Fitting a minibinder to a RelE/StbE toxin

The surface this minibinder covers is a patch of beta strands flanked by helices, with hydrophobic side chains lying among charged ones. It belongs to a bacterial mRNA interferase toxin of the RelE/StbE family, part of a type II toxin-antitoxin system.

Target sequence: MKLFRTESFKRDFQSLPKDLQPRAEKAILLLAENPRHPSLRAKKIKGTKDSWEASVTMSHRIVYTLVDDTLILRRIGTHNILKRVPR

Starting binder, 90 residues: SLAFLYGDYSFMPTPFSPEEMDKFVDELREFQKILDDKSLSLEEKRKKVEELLKKIEEKGKEKGVSEKFVEDMLKFYSTVAKVLFKEMEQ

Computed backbone of the complex, before any changes:
């Protein structure tokens, strides 16, 4: 699995509470190893071809695009934050 | 390890070596810059990415990096660009 971080994702990650960053790292590693792992609770984002949402915690999610062996990390944050900054 | 999550780089955890990837940090930063540049049209972005891929290929030869590593890196950037540019069209 090849991994790419958008600038938006880098900014989102740096803005996370520091005690959530290790949990986000664990979720990202799991996505890279097995994007179908049940603990990720991956859901396809309606109206997109290849975009998904996976859980970091009950309140925080990762938005990513998966094409072939390439994982594009788009956003990470709470539901409200992800709604306000699409793209 | 996931050290790349704290740096400026967009690294793949495998199969690329960190040492070889470090040689292409400037090209990775340029790629991100092209993607985020609101003053460029989609056509201008496509052209700049094509030029960047040529620079990566030339630099790979200059630095003595394996052809396989360079090919995988070019494919990676091409895939990311294709996905993100298609979304910009819509």
């Amino acid at each position: 699995m090849k991994l790419f971080r958008t600038e938006s994702f880098k900014r989102d990650f740096q803005s996370l509470p520091k005690d959530l960053q290790p949990r986000a790292e664990k979720a990202i590693l799991l996505l890279a190893e097995n994007p179908r792992h049940p603990s990720l609770r991956a859901k396809k984002i309606k109206g997109t071809k290849d975009s998904w949402e996976a859980s970091v915690t009950m309140s925080h999610r990762i938005v990513y695009t998966l094409v072939d062996d390439t994982l594009i990390l788009r956003r990470i944050g709470t539901h409200n934050i992800l709604k306000r900054v699409p793209r | 390890s996931l050290a790349f999550l704290y740096g400026d780089y967009s690294f793949m955890p495998t199969p690329f070596s960190p040492e070889e990837m470090d040689k292409f940090v400037d090209e990775l930063r340029e790629f991100q810059k092209i993607l985020d540049d609101k003053s460029l049209s989609l056509e201008e972005k496509r052209k700049k990415v094509e030029e960047l891929l040529k620079k990566i290929e030339e630099k790979g030869k200059e630095k003595g990096v394996s052809e396989k590593f360079v090919e995988d890196m070019l494919k990676f950037y091409s895939t990311v660009a294709k996905v993100l540019f298609k979304e910009m069209e819509q």

At the start, the binder's N-terminal loop runs along target Lys2 to Arg5 and reaches the helix bearing target Glu25. Binder helices 1 and 3 meet around target Phe4, and helix 3 continues across target Thr70, Ile72 and Arg74. All structures and binding changes here are computed, and none has been checked by experiment. Each trial mutates the running best, initially the starting design.

Q: What do the loop mutations L2M/L5K do?

A: They are predicted to destabilize the complex greatly. Binder Leu2 and Leu5 had rested against target Glu25, Ile28 and Leu29, and the variant cannot be placed reliably. A charged lysine may suit that partly greasy patch poorly, but the mutations are not separated here.

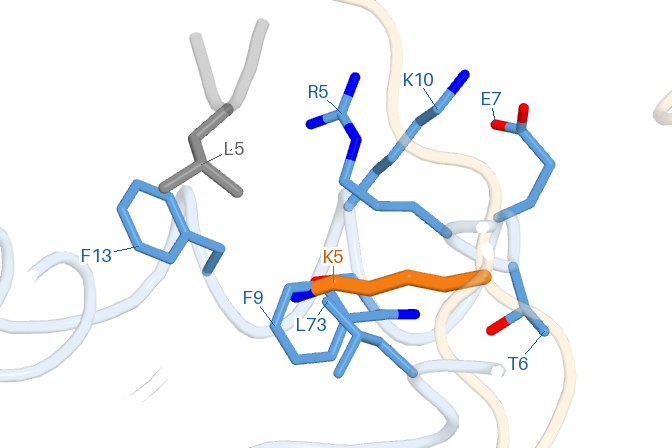
L5K laid onto the earlier pose near target Arg5, Phe9 and Phe13, with the old side chain gray, the new one orange and target residues blue. In every panel, a dashed line is a polar contact in that particular model; the text goes by what most predictions agree on, which may be fewer bonds.

Q: How does S10G/Q32N fare?

A: It is predicted to be harmless but no better, and is not kept. Binder Gly10 gives up the serine's contact with target Phe4. In helix 1, Asn32 still touches target Phe4 and Glu7, trading a hydrogen bond to the target's Arg5 backbone for one to Glu7.

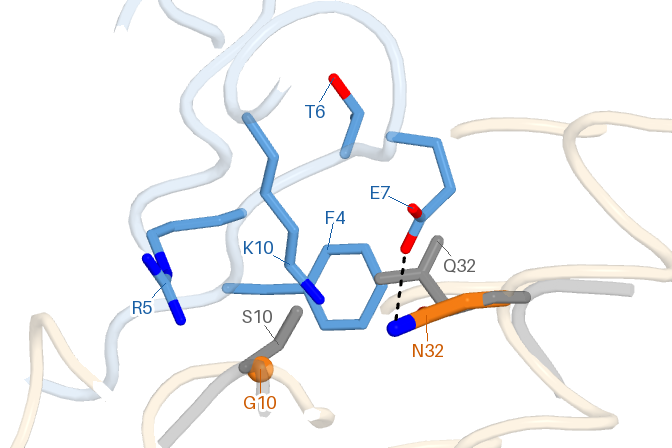
Q32N and S10G beside target Phe4, Arg5 and Glu7.

Q: What about F4W in the loop?

A: It scores level with the starting design, which stays. Binder Trp4 keeps the phenylalanine's contact with target Leu3 and adds packing and a backbone hydrogen bond with target Arg5. The contacts do not explain why this brings no gain.

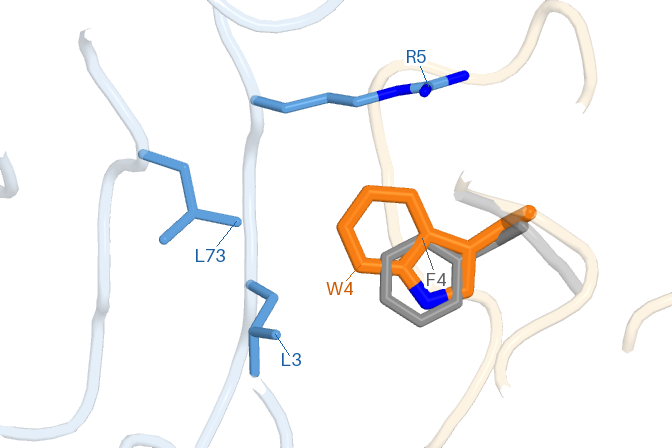
F4W with target Leu3, Arg5 and Leu73.

Q: What happens with D36Y/E87D?

A: The pair is predicted to stabilize the complex and becomes the running best. In helix 1, Asp36 had sat close to target Glu7, another negative charge. Tyr36 lies against that glutamate and hydrogen bonds to its backbone. In helix 3, the shorter Asp87 retains the salt bridge to target Arg74. Relief of repulsion is a plausible cause, though the pose shifts and neither mutation is tested alone.

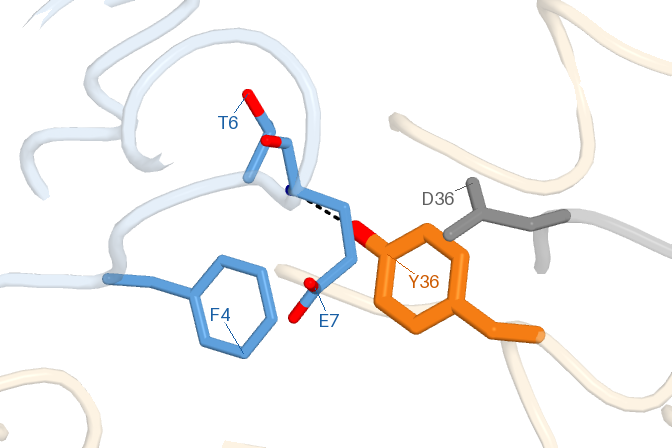
D36Y near target Phe4, Thr6 and Glu7.

Q: How does F4W/F76K compare?

A: It scores far below the running best, with no dependable pose. Phe76 in binder helix 3 had nestled among target Lys2, Leu3, Phe4 and Thr70. Since F4W was tolerated earlier, suspicion falls on the lysine.

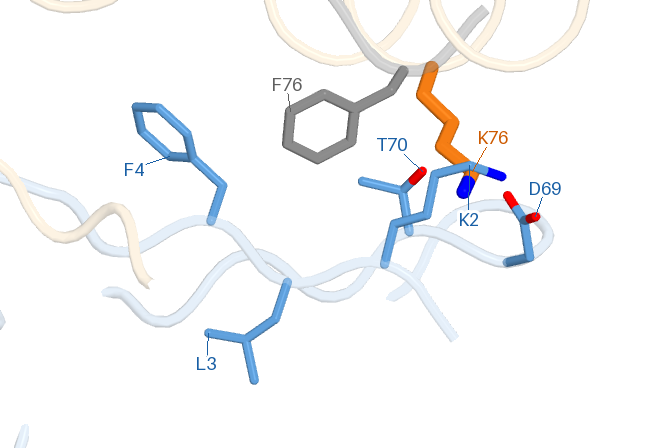
F76K laid onto the earlier pose among target Lys2, Leu3, Phe4 and Thr70.

Q: What follows from F11R/V83N?

A: This is expected to be a much weaker binder, and its placement is uncertain. Binder Phe11 had only grazed target Leu3, while Val83 in helix 3 sat on target Ile72. Both mutations make a hydrophobic position polar, and either could be responsible.

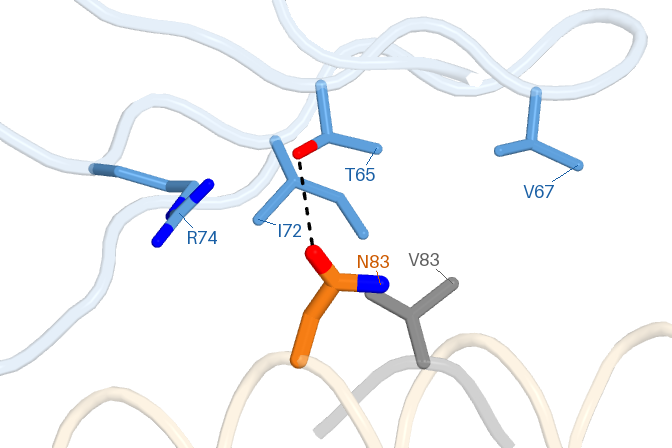
V83N with target Thr65, Val67, Ile72 and Arg74.

Q: What is the effect of S10W/D72W?

A: It is predicted to be harmful. Binder position 10 leaves target Phe4 for Leu3, Ile28 and Leu29 as the pose shifts, while position 72 in helix 3 stays against target Lys2. The added bulk may force a less favorable arrangement.

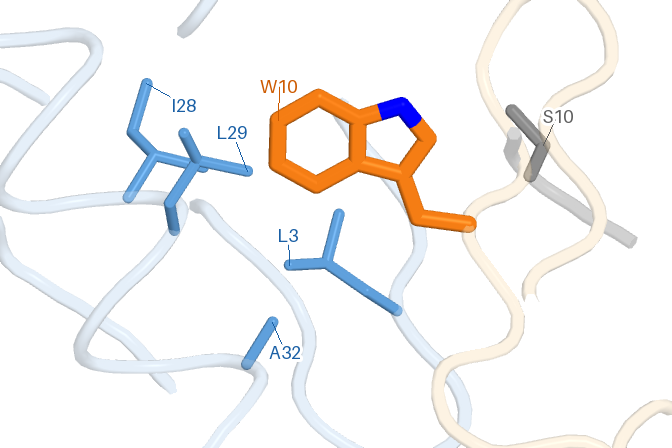
S10W near target Leu3, Ile28 and Leu29, with the old binder laid onto the new pose.

Q: And Y36F/K75F?

A: The pair is predicted to be very damaging, leaving no trustworthy pose. Binder Tyr36 loses the hydroxyl available to bond with the target's Glu7 backbone, and binder Lys75 loses its positive charge beside target Asp68. Either polar group may matter.

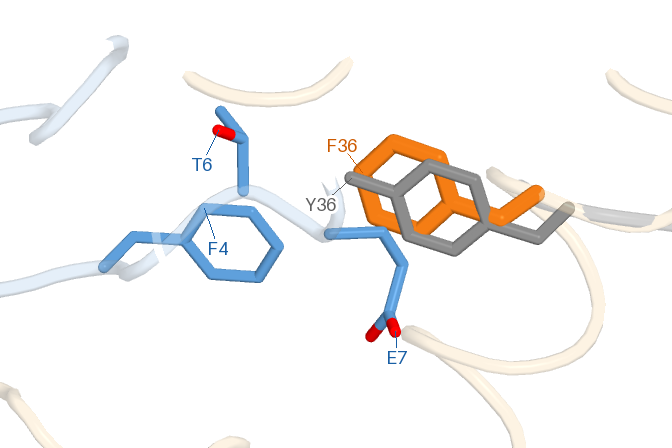
Y36F laid onto the earlier pose beside target Phe4, Thr6 and Glu7.

Q: What does F76K do alone?

A: It is predicted to destabilize the complex severely, again without a reliable pose. This mutation is thus sufficient for a large loss, probably because a flexible, charged lysine cannot replace the ring's packing against target Lys2, Leu3, Phe4 and Thr70.

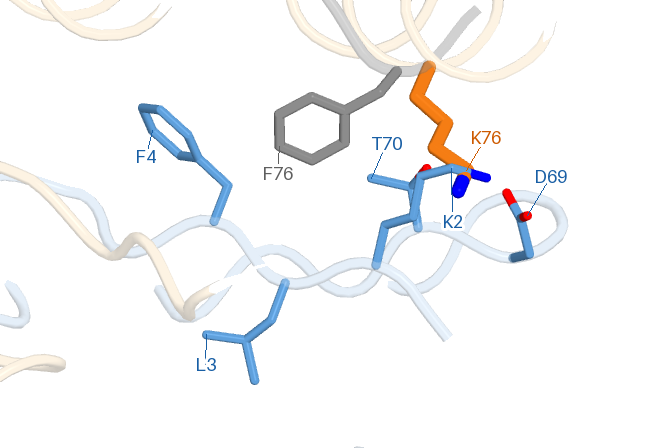
F76K laid onto the earlier pose with target Lys2, Phe4, Asp69 and Thr70.

Q: Where does L2M/F4W land?

A: It scores above the running best and is carried forward. Binder Leu2 had no lasting contact in the current pose, whereas Met2 reaches target Glu25, Ile28 and Leu29. Binder position 4 moves from target Glu25 to Leu3 and Arg5, with a backbone hydrogen bond to the arginine, and binder Leu5 gains contacts too. The pair seems to seat the loop better, though F4W alone made no difference in the starting design.

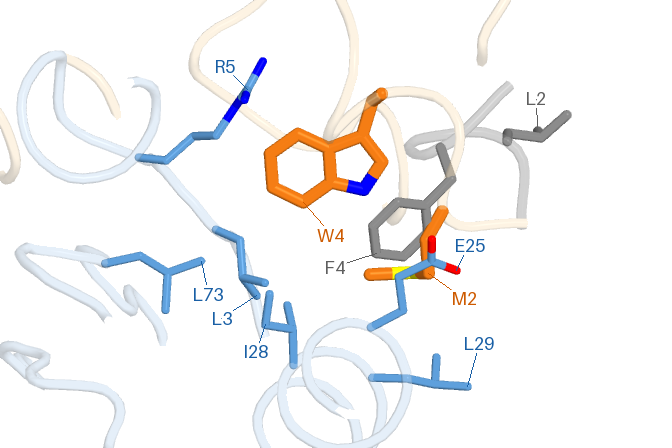
F4W and L2M with target Leu3, Arg5, Glu25, Ile28 and Leu29.

Q: How does the loop respond to L5H/F16I?

A: The variant is expected to be a weaker binder. Binder Leu5 had touched target Phe13, Glu25 and Ile28 and bonded through its backbone to target Arg5, while binder Phe16 lay on target Lys2. Neither replacement holds a contact, and neighboring ones slip, suggesting a loosened loop.

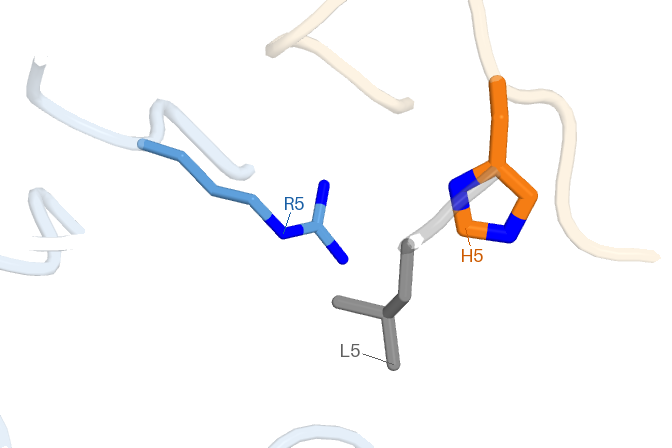
L5H near target Arg5, with the old binder laid onto the new pose.

Q: What comes of S10A/L84A?

A: It is predicted to be very harmful. Binder Ala10 keeps the backbone pairing with target Arg5 but loses the serine's side-chain hydrogen bonds to target Arg5 and Lys10. In helix 3, Leu84 had only brushed the target, and Ala84 makes no lasting contact. Glycine at position 10 was tolerated in an earlier pair, so the leucine may matter more than its contacts suggest, perhaps by supporting the packing around target Phe4.

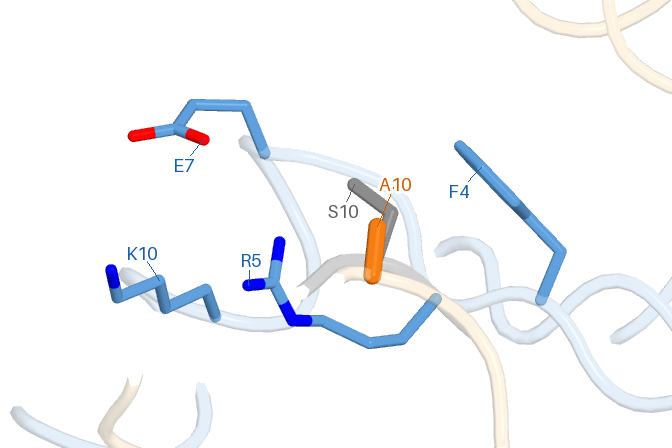
S10A beside target Phe4, Arg5 and Lys10.

Q: What does D87P do in helix 3?

A: It is predicted to destabilize the complex. Binder Asp87 had formed a salt bridge with target Arg74 and touched target Pro86. Proline does neither and may also disturb the end of the helix.

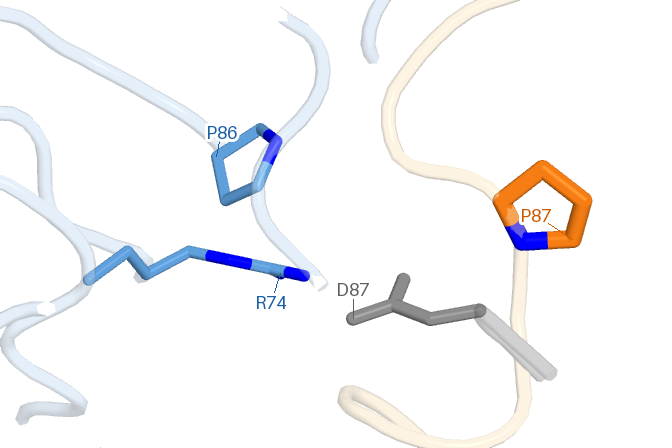
D87P with target Arg74 and Pro86.

Q: How does S10D fare?

A: It is predicted to be advantageous and joins the running best. Binder Asp10 keeps the contact with target Phe4 and the backbone pairing with target Arg5, and replaces the serine's side-chain hydrogen bonds with packing and a salt bridge to that arginine. The charge pairing probably outweighs the hydrogen bonds lost here and elsewhere in the loop.

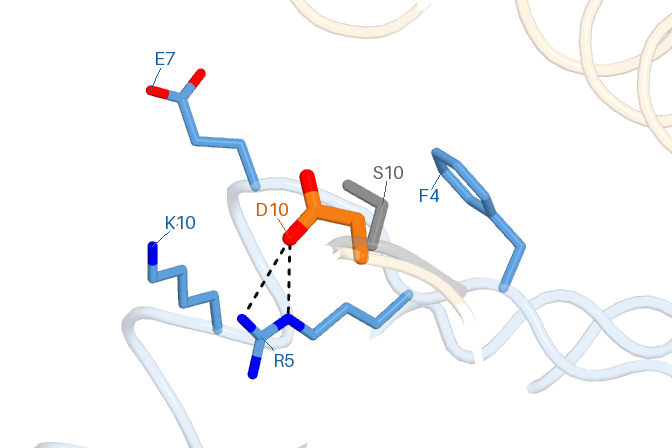
S10D with target Phe4, Arg5, Glu7 and Lys10.

Q: What about Y9E/F76K?

A: It scores below the running best. Binder Glu9 loses the tyrosine's backbone hydrogen bond to target Arg5. In a shifted pose, binder Lys76 forms salt bridges with target Asp68 and Asp69 but leaves target Lys2, Leu3 and Phe4. The new charge pairs apparently cannot repay the lost packing and loop bonds.

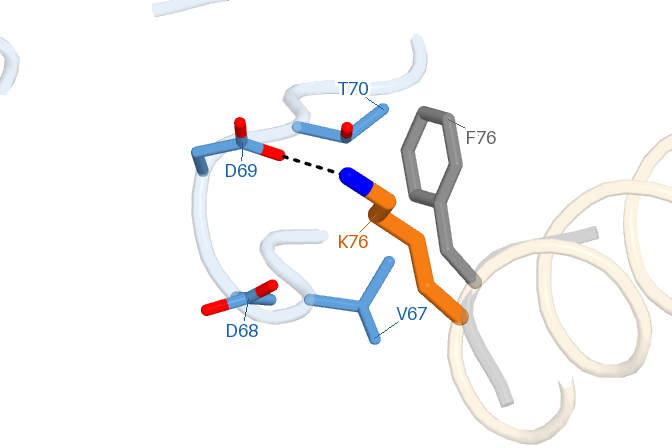
F76K near target Asp68, Asp69 and Thr70, with the old binder laid onto the new pose.

Q: What happens with W4Q/D10W?

A: The pair is predicted to be highly damaging. Binder Gln4 loses the tryptophan's hold on target Leu3, Arg5 and Leu73, and binder Trp10 leaves target Phe4 and Arg5 for Lys2. The pose shifts and binder Met2 comes off the target helix, so the loss seems to spread along the loop.

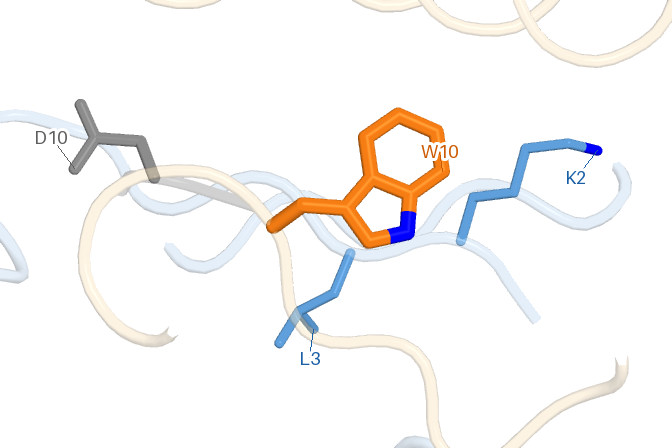
D10W beside target Lys2 and Leu3, with the old binder laid onto the new pose.

Q: How does M2R/V83Y compare?

A: It scores far below the running best. Binder Arg2 merely skims target Glu25, where methionine also covered Ile28 and Leu29. Binder Tyr83 meets target Val67 instead of Thr65 and Ile72. Charge at the first site, bulk at the second, or both could be the cause.

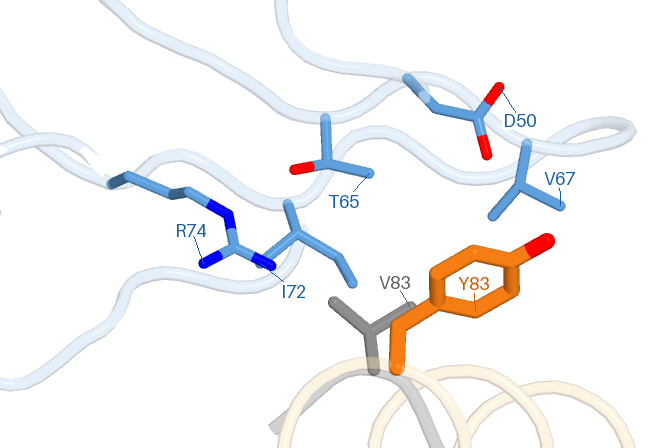
V83Y among target Thr65, Val67, Ile72 and Arg74.

The overall best design carries L2M/F4W/S10D/D36Y/E87D. It is expected to be a much stronger binder than the start, and its interface is modelled with confidence.

Final sequence: SMAWLYGDYDFMPTPFSPEEMDKFVDELREFQKILYDKSLSLEEKRKKVEELLKKIEEKGKEKGVSEKFVEDMLKFYSTVAKVLFKDMEQ

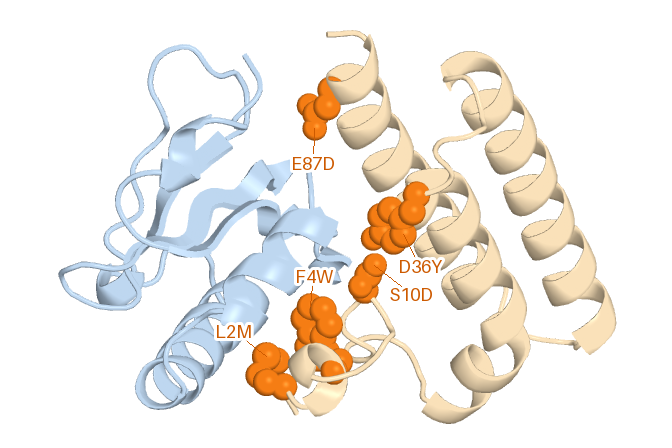
The final complex, with the target pale blue, the binder pale orange and side chains that differ from the start as orange spheres.

The predictions favor a binder whose loop backbone hydrogen bonds to target Leu3 and Arg5, with an aspartate at binder position 10 to meet that arginine. Hydrophobic Met2, Trp4 and Leu5 in the loop cover target Leu3, Phe13, Ile28 and Leu29, although support for them comes from paired mutations. On helix 3, the clearest preferences are aromatic Phe76 against the target's Lys2 to Phe4 stretch and an acidic residue at 87 facing target Arg74. Less directly, the predictions favor binder Tyr36 beside target Glu7, and hydrophobic Val83 and Leu84 in helix 3.

They disfavor lysine at binder position 76 and proline at 87. Paired mutations also warn against tryptophan at 10, charged or polar replacements at 2, 4 and 5, and polar or bulky ones at 83.